The target is a TIGR03618 family F420-dependent PPOX class oxidoreductase from a Chloroflexota bacterium.

Target sequence: MQTDLRPEDLADLLEQPLIGVLATRRADDTILLSPVWWEWRDGGFNVWAEAEDNGKVRHIRRDSRVSFVMANQDWPYKGLEIRADATVSTTDFYGVLRRTADRFLGTEEAEAMVASHAEGVVIRIQPGHVRGWSYEDEV

Starting nanobody, numbered sequentially along the chain: EVQLVESGGGLVQAGGSLRLFCAASGFTFSKHLIAWLRQAPGKRREWVALINRKGKLVYADSVKDRFTISRDNAKNTVSLQMNSLKPEDTAIYFCARFSEGGFSLWGQGTQVTVSS

Backbone model:
């Protein structure tokens, strides 16, 4: 197993439509785990979210510390964990929504998703502490 | 506990109408984007219609002006009125709840068969 890999070493993993898990902190310091769509873009991760009635957005605005992980399910196994401070903005919301929906669902479904959302936010995760691994050397 | 159950499928002649229902238990529809999808034999699953949390309706081009999605918050149901049915509409129809990580809940599906 290769360890200490960075996102740049895992380009094939980052191209796959994998569900990511985003960890955010509740007010009582317990953790919320949210399965999310994501993209790797401009040296970081973007996660779109609904702006209203959204626990993970509320948690990040109070405490920006997040953990984020994805891994493939087929041999050889690879994965990436990020620990970072996330930010929330409206920048490029429709772009992130369209690109992630296209990747995970397809083009027609992406247009339906964009048409159905009048507003939203983007959670931006710039890599801080990174932990990447790969079993590629055992194939 | 948390589930979706479709009903109202059946056999209908071309040009006819059918109404599908999706009932939720364990959650409220008004808090979620709900979609109808369909899958014909040998084809990929495709979306048909959706209703978002604010009540906005979106339709696939192939069903626009023939199908109407609606939500009944008092009954916690979503329905799909299908008019002017064609043999090409023959499929298993699913209702599904969408979340930011994809479709988080699916029904078992209901068969619609349109005879010529």
């Amino acid at each position: 197993m290769q360890t200490d890999l960075r996102p740049e070493d895992l380009a094939d993993l980052l191209e796959q439509p994998l569900i990511g898990v985003l960890a955010t902190r509740r007010a009582d310091d317990t953790i919320l785990l949210s399965p999310v769509w994501w993209e790797w873009r401009d040296g970081g991760f973007n996660v779109w979210a609904e702006a209203e009635d959204n626990g993970k957005v509320r948690h990040i605005r109070r405490d920006s510390r997040v953990s984020f992980v994805m891994a493939n399910q087929d041999w050889p196994y690879k994965g990436l964990e990020i620990r970072a401070d996330a930010t929330v903005s409206t920048t490029d919301f429709y772009g992130v929504l369209r690109r992630t929906a296209d990747r995970f669902l397809g083009t027609e479904e992406a247009e339906a998703m964009v048409a159905s959302h009048a507003e939203g936010v983007v959670i931006r995760i710039q890599p801080g502490h990174v932990r990447g691994w790969s079993y590629e050397d055992e194939v | 506990e948390v589930q979706l159950v479709e009903s109202g499928g059946g056999l209908v002649q071309a040009g006819g109408s059918l109404r599908l229902f999706c009932a939720a238990s364990g959650f409220t529809f008004s808090k979620h984007l709900i979609a109808w999808l369909r899958q014909a034999p040998g084809k990929r699953r495709e979306w048909v219609a959706l209703i978002n949390r604010k009540g906005k309706l979106v339709y696939a081009d192939s069903v626009k002006d023939r199908f109407t999605i609606s939500r009944d918050n008092a009954k916690n149901t979503v329905s799909l009125q299908m008019n002017s049915l064609k043999p090409e509409d023959t499929a298993i129809y699913f209702c599904a709840r969408f979340s930011e990580g994809g479709f988080s809940l699916w029904g078992q599906g209901t068969q619609v068969t349109v005879s010529s």

All structures and binding effects here are computed, not measured.

What does Lys56Arg, in the binder's CDR2, do to the starting design?

Prediction: Predicted affinity decreases. Binder Lys56 hydrogen-bonds to the backbone of target Ala115. Arginine keeps the positive charge, but this design cannot be placed reliably on the target, so contacts do not explain the loss. The starting design remains the running best.

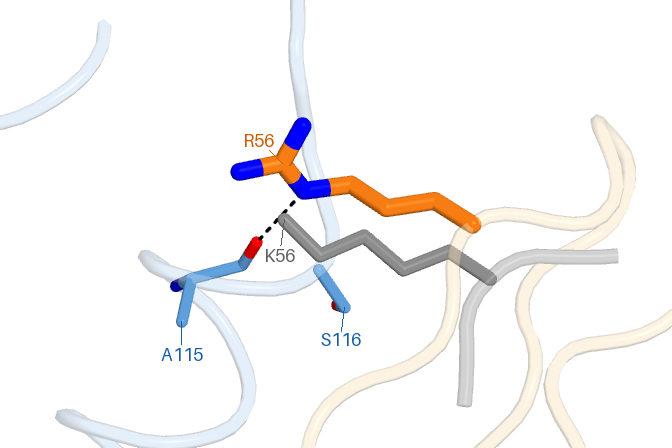
Lys56Arg beside target Ala115 and Ser116, with the old side chain gray, the new one orange and target residues blue. Each close-up shows one of several predicted models, with close polar atoms joined by dashes; the text goes by what most predictions agree on, which may be fewer bonds.

How does Val58Leu/Glu100Arg/Phe103Trp fare?

Prediction: It lowers predicted affinity and leaves the binding arrangement uncertain. Framework Val58 rests against target Ala112, Ala115 and Ser116. In CDR3, Glu100 forms a salt bridge with target Lys56, and Phe103 meets target Leu105. Arginine facing that lysine could be repelled, though either of the other enlarged side chains may also contribute.

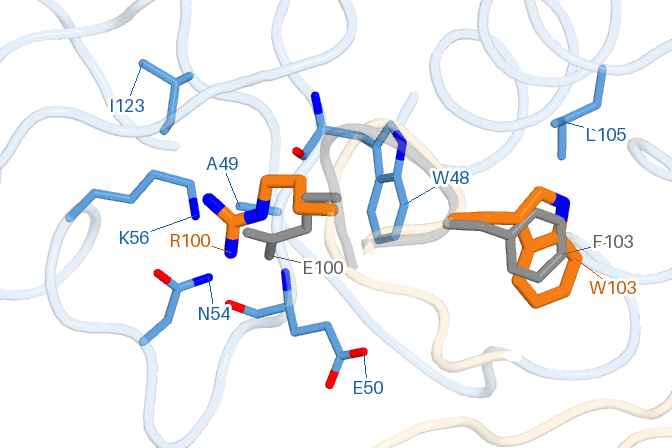
Glu100Arg and Phe103Trp, overlaid on the earlier pose, with target Trp48, Asn54, Lys56 and Leu105.

What follows from Phe29Ile/Lys56Arg/Gly101Ala, one edit in each CDR?

Prediction: Predicted affinity increases, and all three edits enter the running best. Position 29 makes no lasting target contact before or after. Arg56 keeps the bond to the backbone of target Ala115 and now lies against Ala115 and Ser116. Ala101 retains the backbone hydrogen bond to target Trp37 and adds contact with Pro35 and Val36. Its methyl group plausibly fills a small hydrophobic space, but no single edit can be credited, and Lys56Arg alone was unfavorable.

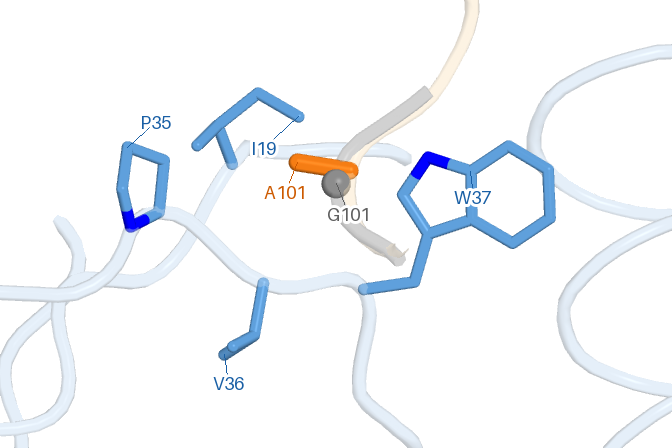
Gly101Ala with target Ile19, Pro35, Val36 and Trp37.

What is the effect of Glu100Val in CDR3?

Prediction: Predicted affinity decreases sharply, with no dependable model of the complex. Besides pairing with target Lys56, Glu100 hydrogen-bonds to target Asn54 and the Glu50 backbone while lying along Trp48 and Ala49. Valine's short, nonpolar side chain can supply neither the charge nor the hydrogen bonds, which probably explains the loss.

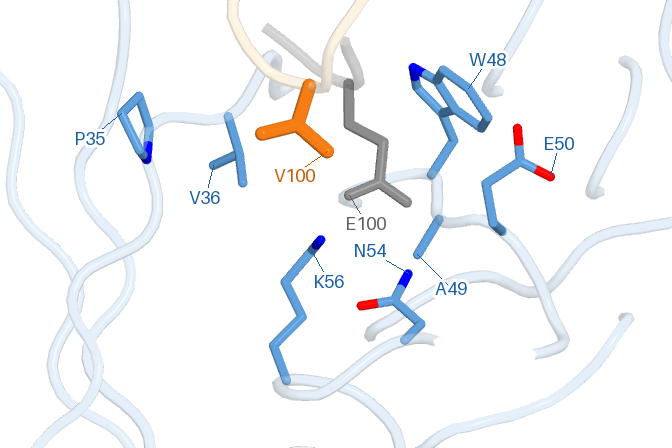
Glu100Val, overlaid on the earlier pose, with target Trp48, Glu50, Asn54 and Lys56.

What happens with Leu33Pro in CDR1?

Prediction: There is a large decrease in predicted affinity, and the binder's placement becomes uncertain. Leu33 only grazes target Ser116 and His117, too little to explain the result. Proline restricts the backbone and lacks an amide hydrogen, so it may distort the binder itself.

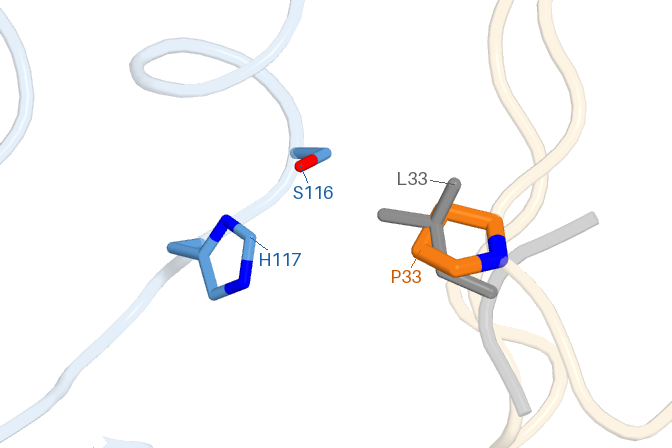
Leu33Pro near target Ser116 and His117.

How does Glu100Ile compare with the running best?

Prediction: Predicted affinity falls steeply, and no convincing complex emerges. Isoleucine offers more hydrocarbon than valine, yet still cannot replace glutamate's polar links to target Glu50, Asn54 and Lys56. Extra nonpolar surface apparently does not compensate.

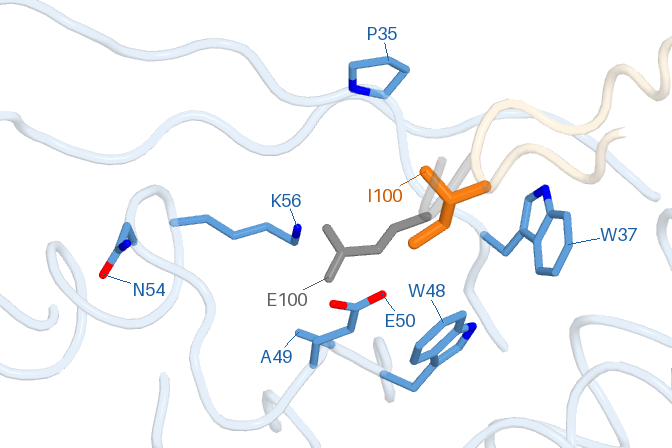
Glu100Ile with target Trp48, Glu50, Asn54 and Lys56.

What does Phe98His do in CDR3?

Prediction: It decreases predicted affinity. Phe98 nestles among target Trp37, Trp48 and Met113, whereas histidine keeps Trp37 and Met113 but loses Trp48. A smaller, more polar ring seems to fill this hydrophobic patch less well.

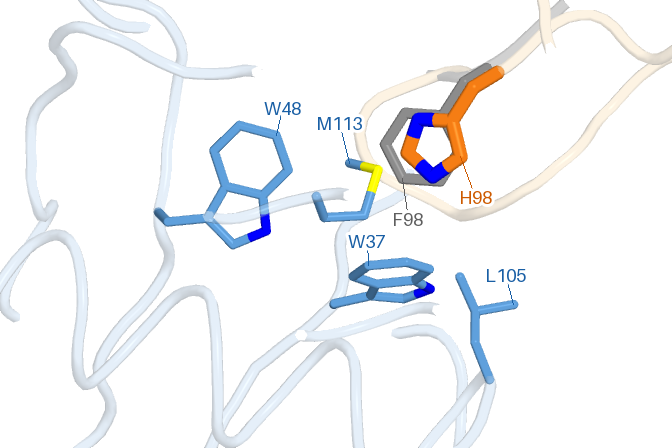
Phe98His with target Trp37, Trp48 and Met113.

What comes of adding a hydroxyl group in CDR3 with Phe103Tyr?

Prediction: Predicted affinity increases greatly, making this design the running best. Phenylalanine contacts only target Leu105. Tyrosine keeps that contact, reaches target Glu109 and Met113, and hydrogen-bonds to Glu109. It likely suits this helical surface by pairing a ring for the nonpolar side chains with a donor for the carboxylate. Elsewhere, binder Leu50, Val58 and Ala101 gain contact with target Met113, Ala112 and Ile19, respectively, while binder Arg53 loses its bond to the backbone of target Glu52.

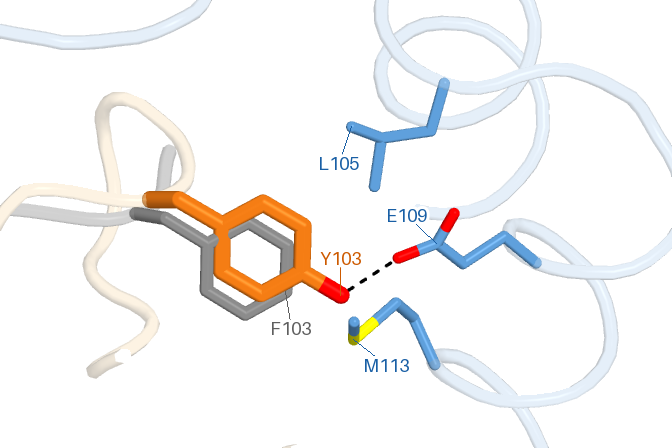
Phe103Tyr with target Leu105, Glu109 and Met113.

How does the running best respond to Phe98Asp?

Prediction: Its predicted affinity decreases markedly, and the model settles on no trustworthy arrangement. Aspartate removes the ring that sits against target Trp37, Trp48 and Met113. Burying a charge among those side chains would probably be costly too.

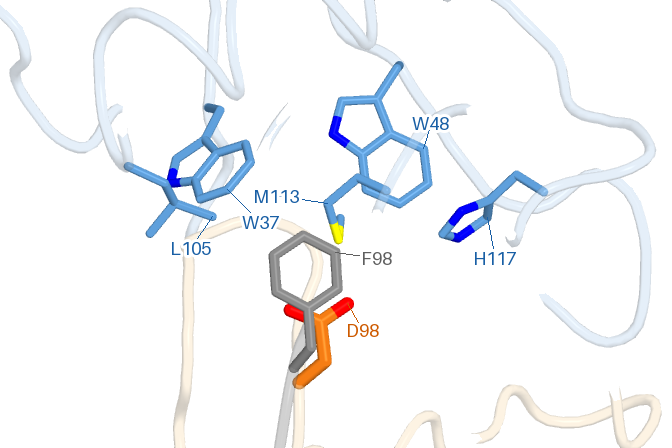
Phe98Asp with target Trp37, Trp48, Met113 and His117.

What does Glu100Leu change?

Prediction: A large decrease in predicted affinity follows, without a reliable bound structure. Glu100 here makes a backbone-to-backbone hydrogen bond with target Trp37, alongside its links to Glu50, Asn54 and Lys56. Leucine is close to glutamate in size and, unlike valine and isoleucine, does not branch beside the backbone. The missing carboxylate is therefore the likely common cause.

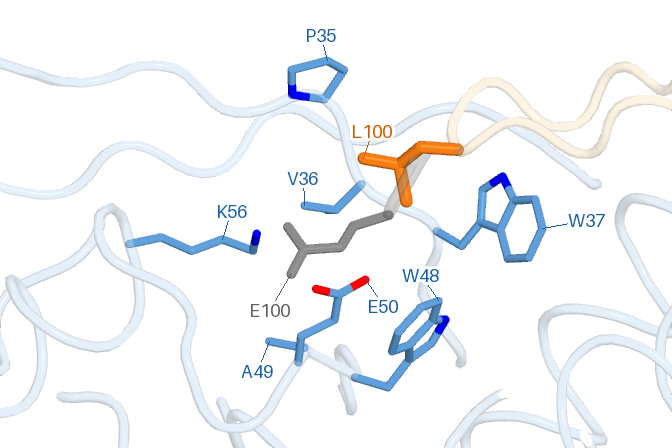
Glu100Leu with target Trp37, Trp48, Glu50 and Lys56.

What happens when Leu33Arg puts a charge in CDR1?

Prediction: Predicted affinity drops sharply, and the new contacts cannot be established. Leu33 makes only glancing contact with target Met113, Ser116 and His117. Since proline also fares poorly, leucine may help shape the binder's own surface, though its target contacts do not settle this.

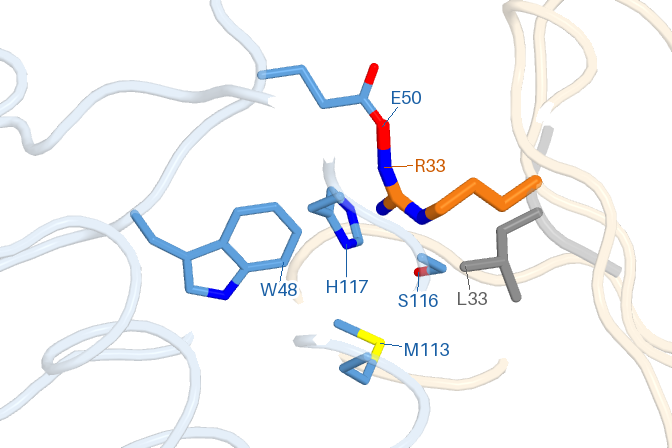
Leu33Arg with target Trp48, Glu50, Met113, Ser116 and His117.

How does Asn52Leu in CDR2 fare?

Prediction: This edit greatly decreases predicted affinity, leaving no well-defined complex. Asn52 hydrogen-bonds to the backbone of target Ser116. Leucine's side chain cannot make that bond and is bulkier, so it may crowd the target helix. This design alone cannot separate the two effects.

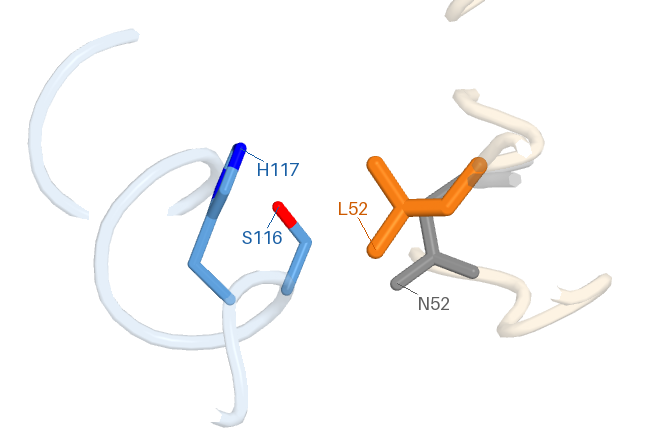
Asn52Leu beside target Ser116 and His117.

What is the combined effect of Leu50Arg/Lys54Arg/Tyr103Arg?

Prediction: Predicted affinity decreases steeply, and the binder has no clear placement. In CDR2, Leu50 lies against target Ala112, Met113 and Ser116, while Lys54 merely brushes target Glu52 and Glu119. Arginines at 50 and 103 would bring charge to largely nonpolar contacts and remove tyrosine's bond to target Glu109. Both are plausible costs, but neither is isolated.

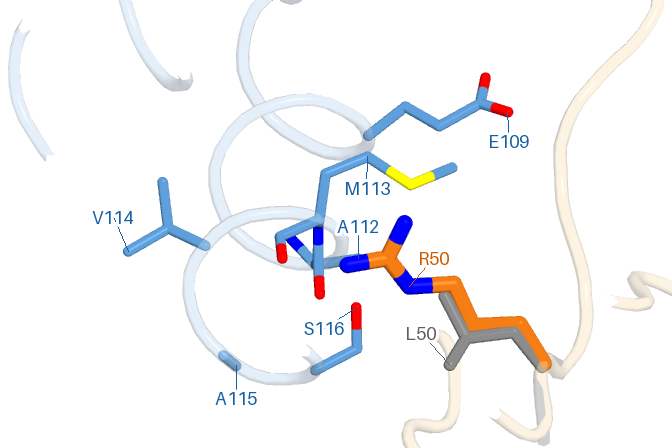
Leu50Arg, overlaid on the earlier pose, with target Ala112, Met113 and Ser116.

What results from Phe98Val?

Prediction: Predicted affinity falls far below that of the running best. Valine still touches target Met113 but loses Trp37 and Trp48. Binder Leu50 also loses target Met113 and Ser116, although Arg53 regains its bond to the backbone of target Glu52. Histidine's milder penalty suggests that position 98 needs a ring's breadth and reach, beyond simple hydrophobicity.

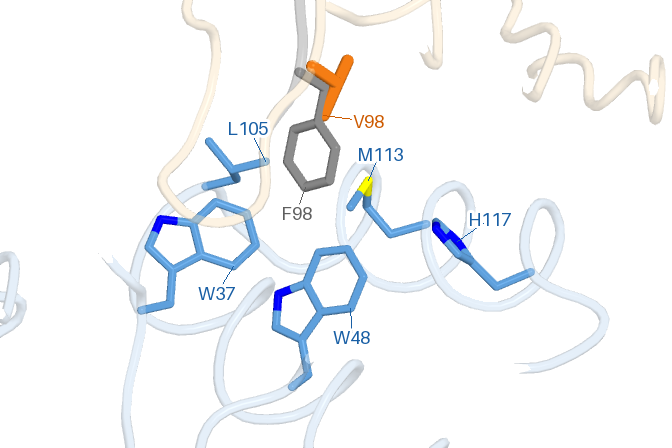
Phe98Val with target Trp37, Trp48 and Met113.

What does Ser99Asp/Ala101Met/Tyr103Phe do in CDR3?

Prediction: Together, these edits sharply decrease predicted affinity and leave the complex unresolved. Aspartate adds charge where Ser99 skims target Trp48, and methionine adds bulk where Ala101 meets target Ile19, Pro35 and Val36. Phenylalanine gives up the hydrogen bond to target Glu109. Reversing that earlier gain probably contributes, but each edit's share is unknown.

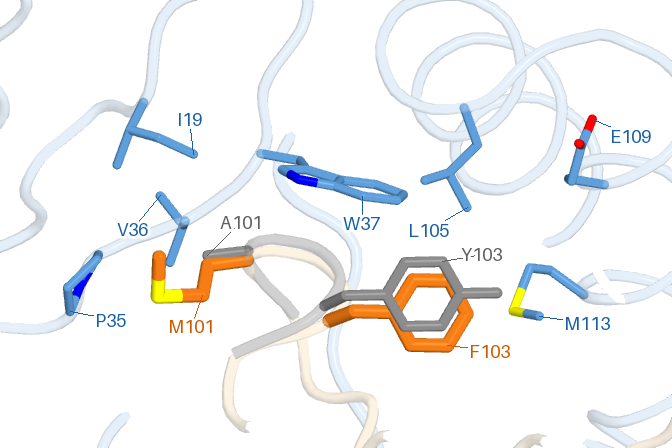
Ala101Met and Tyr103Phe with target Ile19, Pro35, Val36, Leu105 and Glu109.

What happens when Asn52Gly removes a CDR2 side chain?

Prediction: A large increase in predicted affinity makes this design the running best. Glycine gives up the hydrogen bond to target Ser116 and keeps only faint contact there. Nearby, Arg53 gains close contact with target Glu50 and a bond to the Glu52 backbone, and Lys54 reaches target Ala118, while Arg56 no longer rests against target Ala115. Extra room or backbone freedom may let the loop settle better. Since glycine also lacks the bond, leucine's earlier penalty more likely reflects bulk.

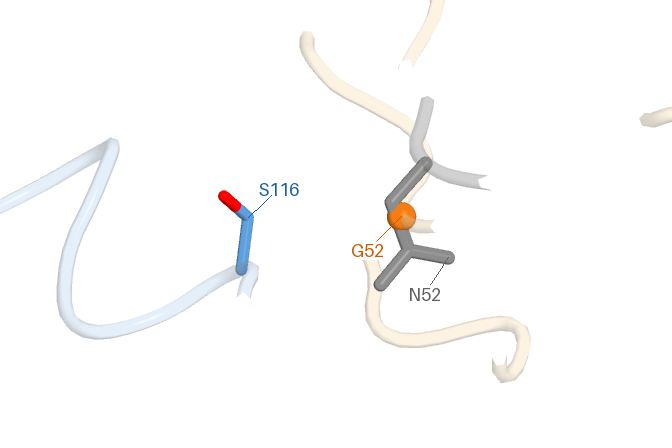
Asn52Gly beside target Ser116.

How does Arg53His, in the same loop, compare?

Prediction: Predicted affinity decreases. Arg53 forms salt bridges with target Glu50 and Asp53 and bonds to the Glu52 backbone. Histidine makes only a hydrogen bond to Glu50. Shorter and mostly uncharged, it appears less suited to this acidic target loop.

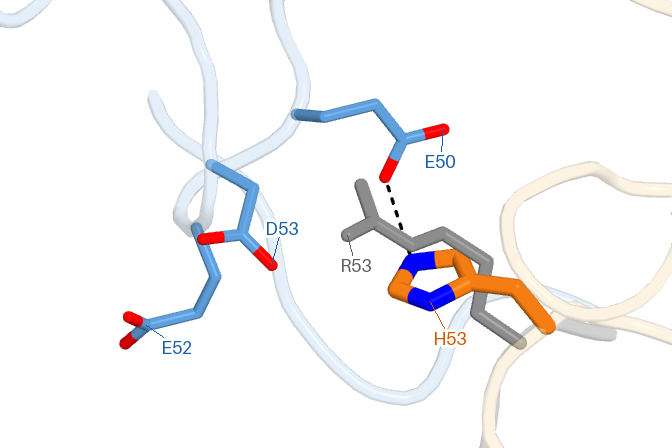
Arg53His with target Glu50, Glu52 and Asp53.

What is the effect of Ala101Leu in CDR3?

Prediction: It brings a large decrease in predicted affinity. Leucine contacts target Pro35, Val36 and Trp37, but loses alanine's contact with Ile19 and its backbone hydrogen bond to Trp37. Binder Glu100 gains close contact with target Glu50 as Arg53 loses it, Leu50 parts from target Met113, and framework Asp61 is no longer near the like-charged target Glu108. These scattered changes suggest that the larger side chain shifts the binder's seating.

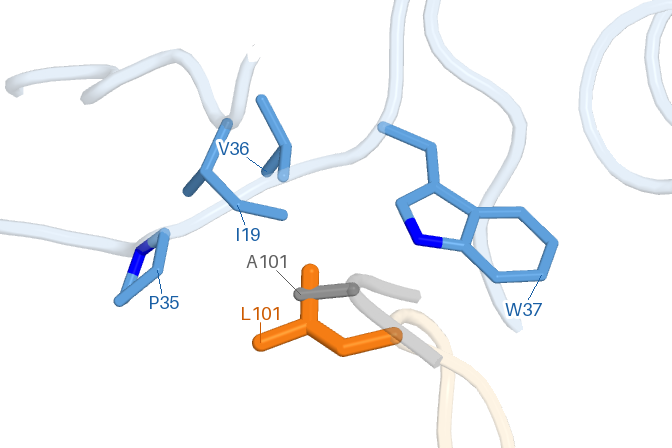
Ala101Leu with target Ile19, Pro35, Val36 and Trp37.

The best design overall carries Phe29Ile/Asn52Gly/Lys56Arg/Gly101Ala/Phe103Tyr, with a confidently modelled interface and much higher predicted affinity than the start.

Its sequence: EVQLVESGGGLVQAGGSLRLFCAASGFTISKHLIAWLRQAPGKRREWVALIGRKGRLVYADSVKDRFTISRDNAKNTVSLQMNSLKPEDTAIYFCARFSEAGYSLWGQGTQVTVSS

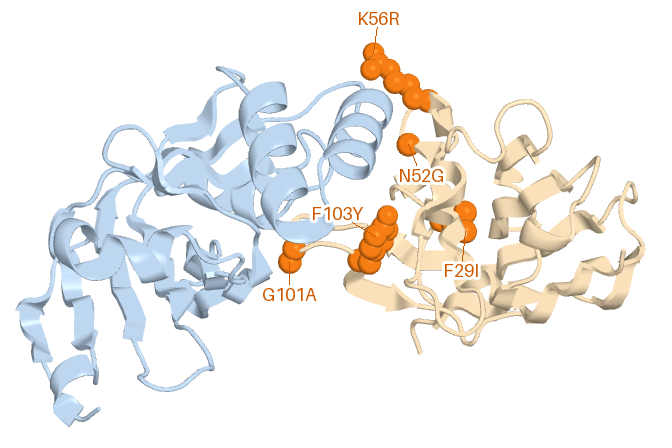
The whole final complex, with the target pale blue, the binder pale orange and side chains that differ from the start as orange spheres.

Against this target, the predictions favor a CDR3 with phenylalanine at 98 for target Trp37, Trp48 and Met113, glutamate at 100 for target Asn54 and Lys56, and tyrosine at 103 to bond with target Glu109. Position 101 appears to suit a small residue such as alanine, which preserves the backbone bond to target Trp37.

In CDR2, they favor glycine at 52 and arginine at 53, facing target Glu50 and Asp53. Binder Trp47, Leu50 and Val58 supply nonpolar contact along the target helix around Ala112, though their individual contributions are untested, and the value of Ile29 and Arg56 remains uncertain. The predictions argue against replacing the carboxylate at 100, removing the ring at 98, adding bulk at 52 or 101, swapping Arg53 for histidine, or exchanging Leu33 for proline or arginine.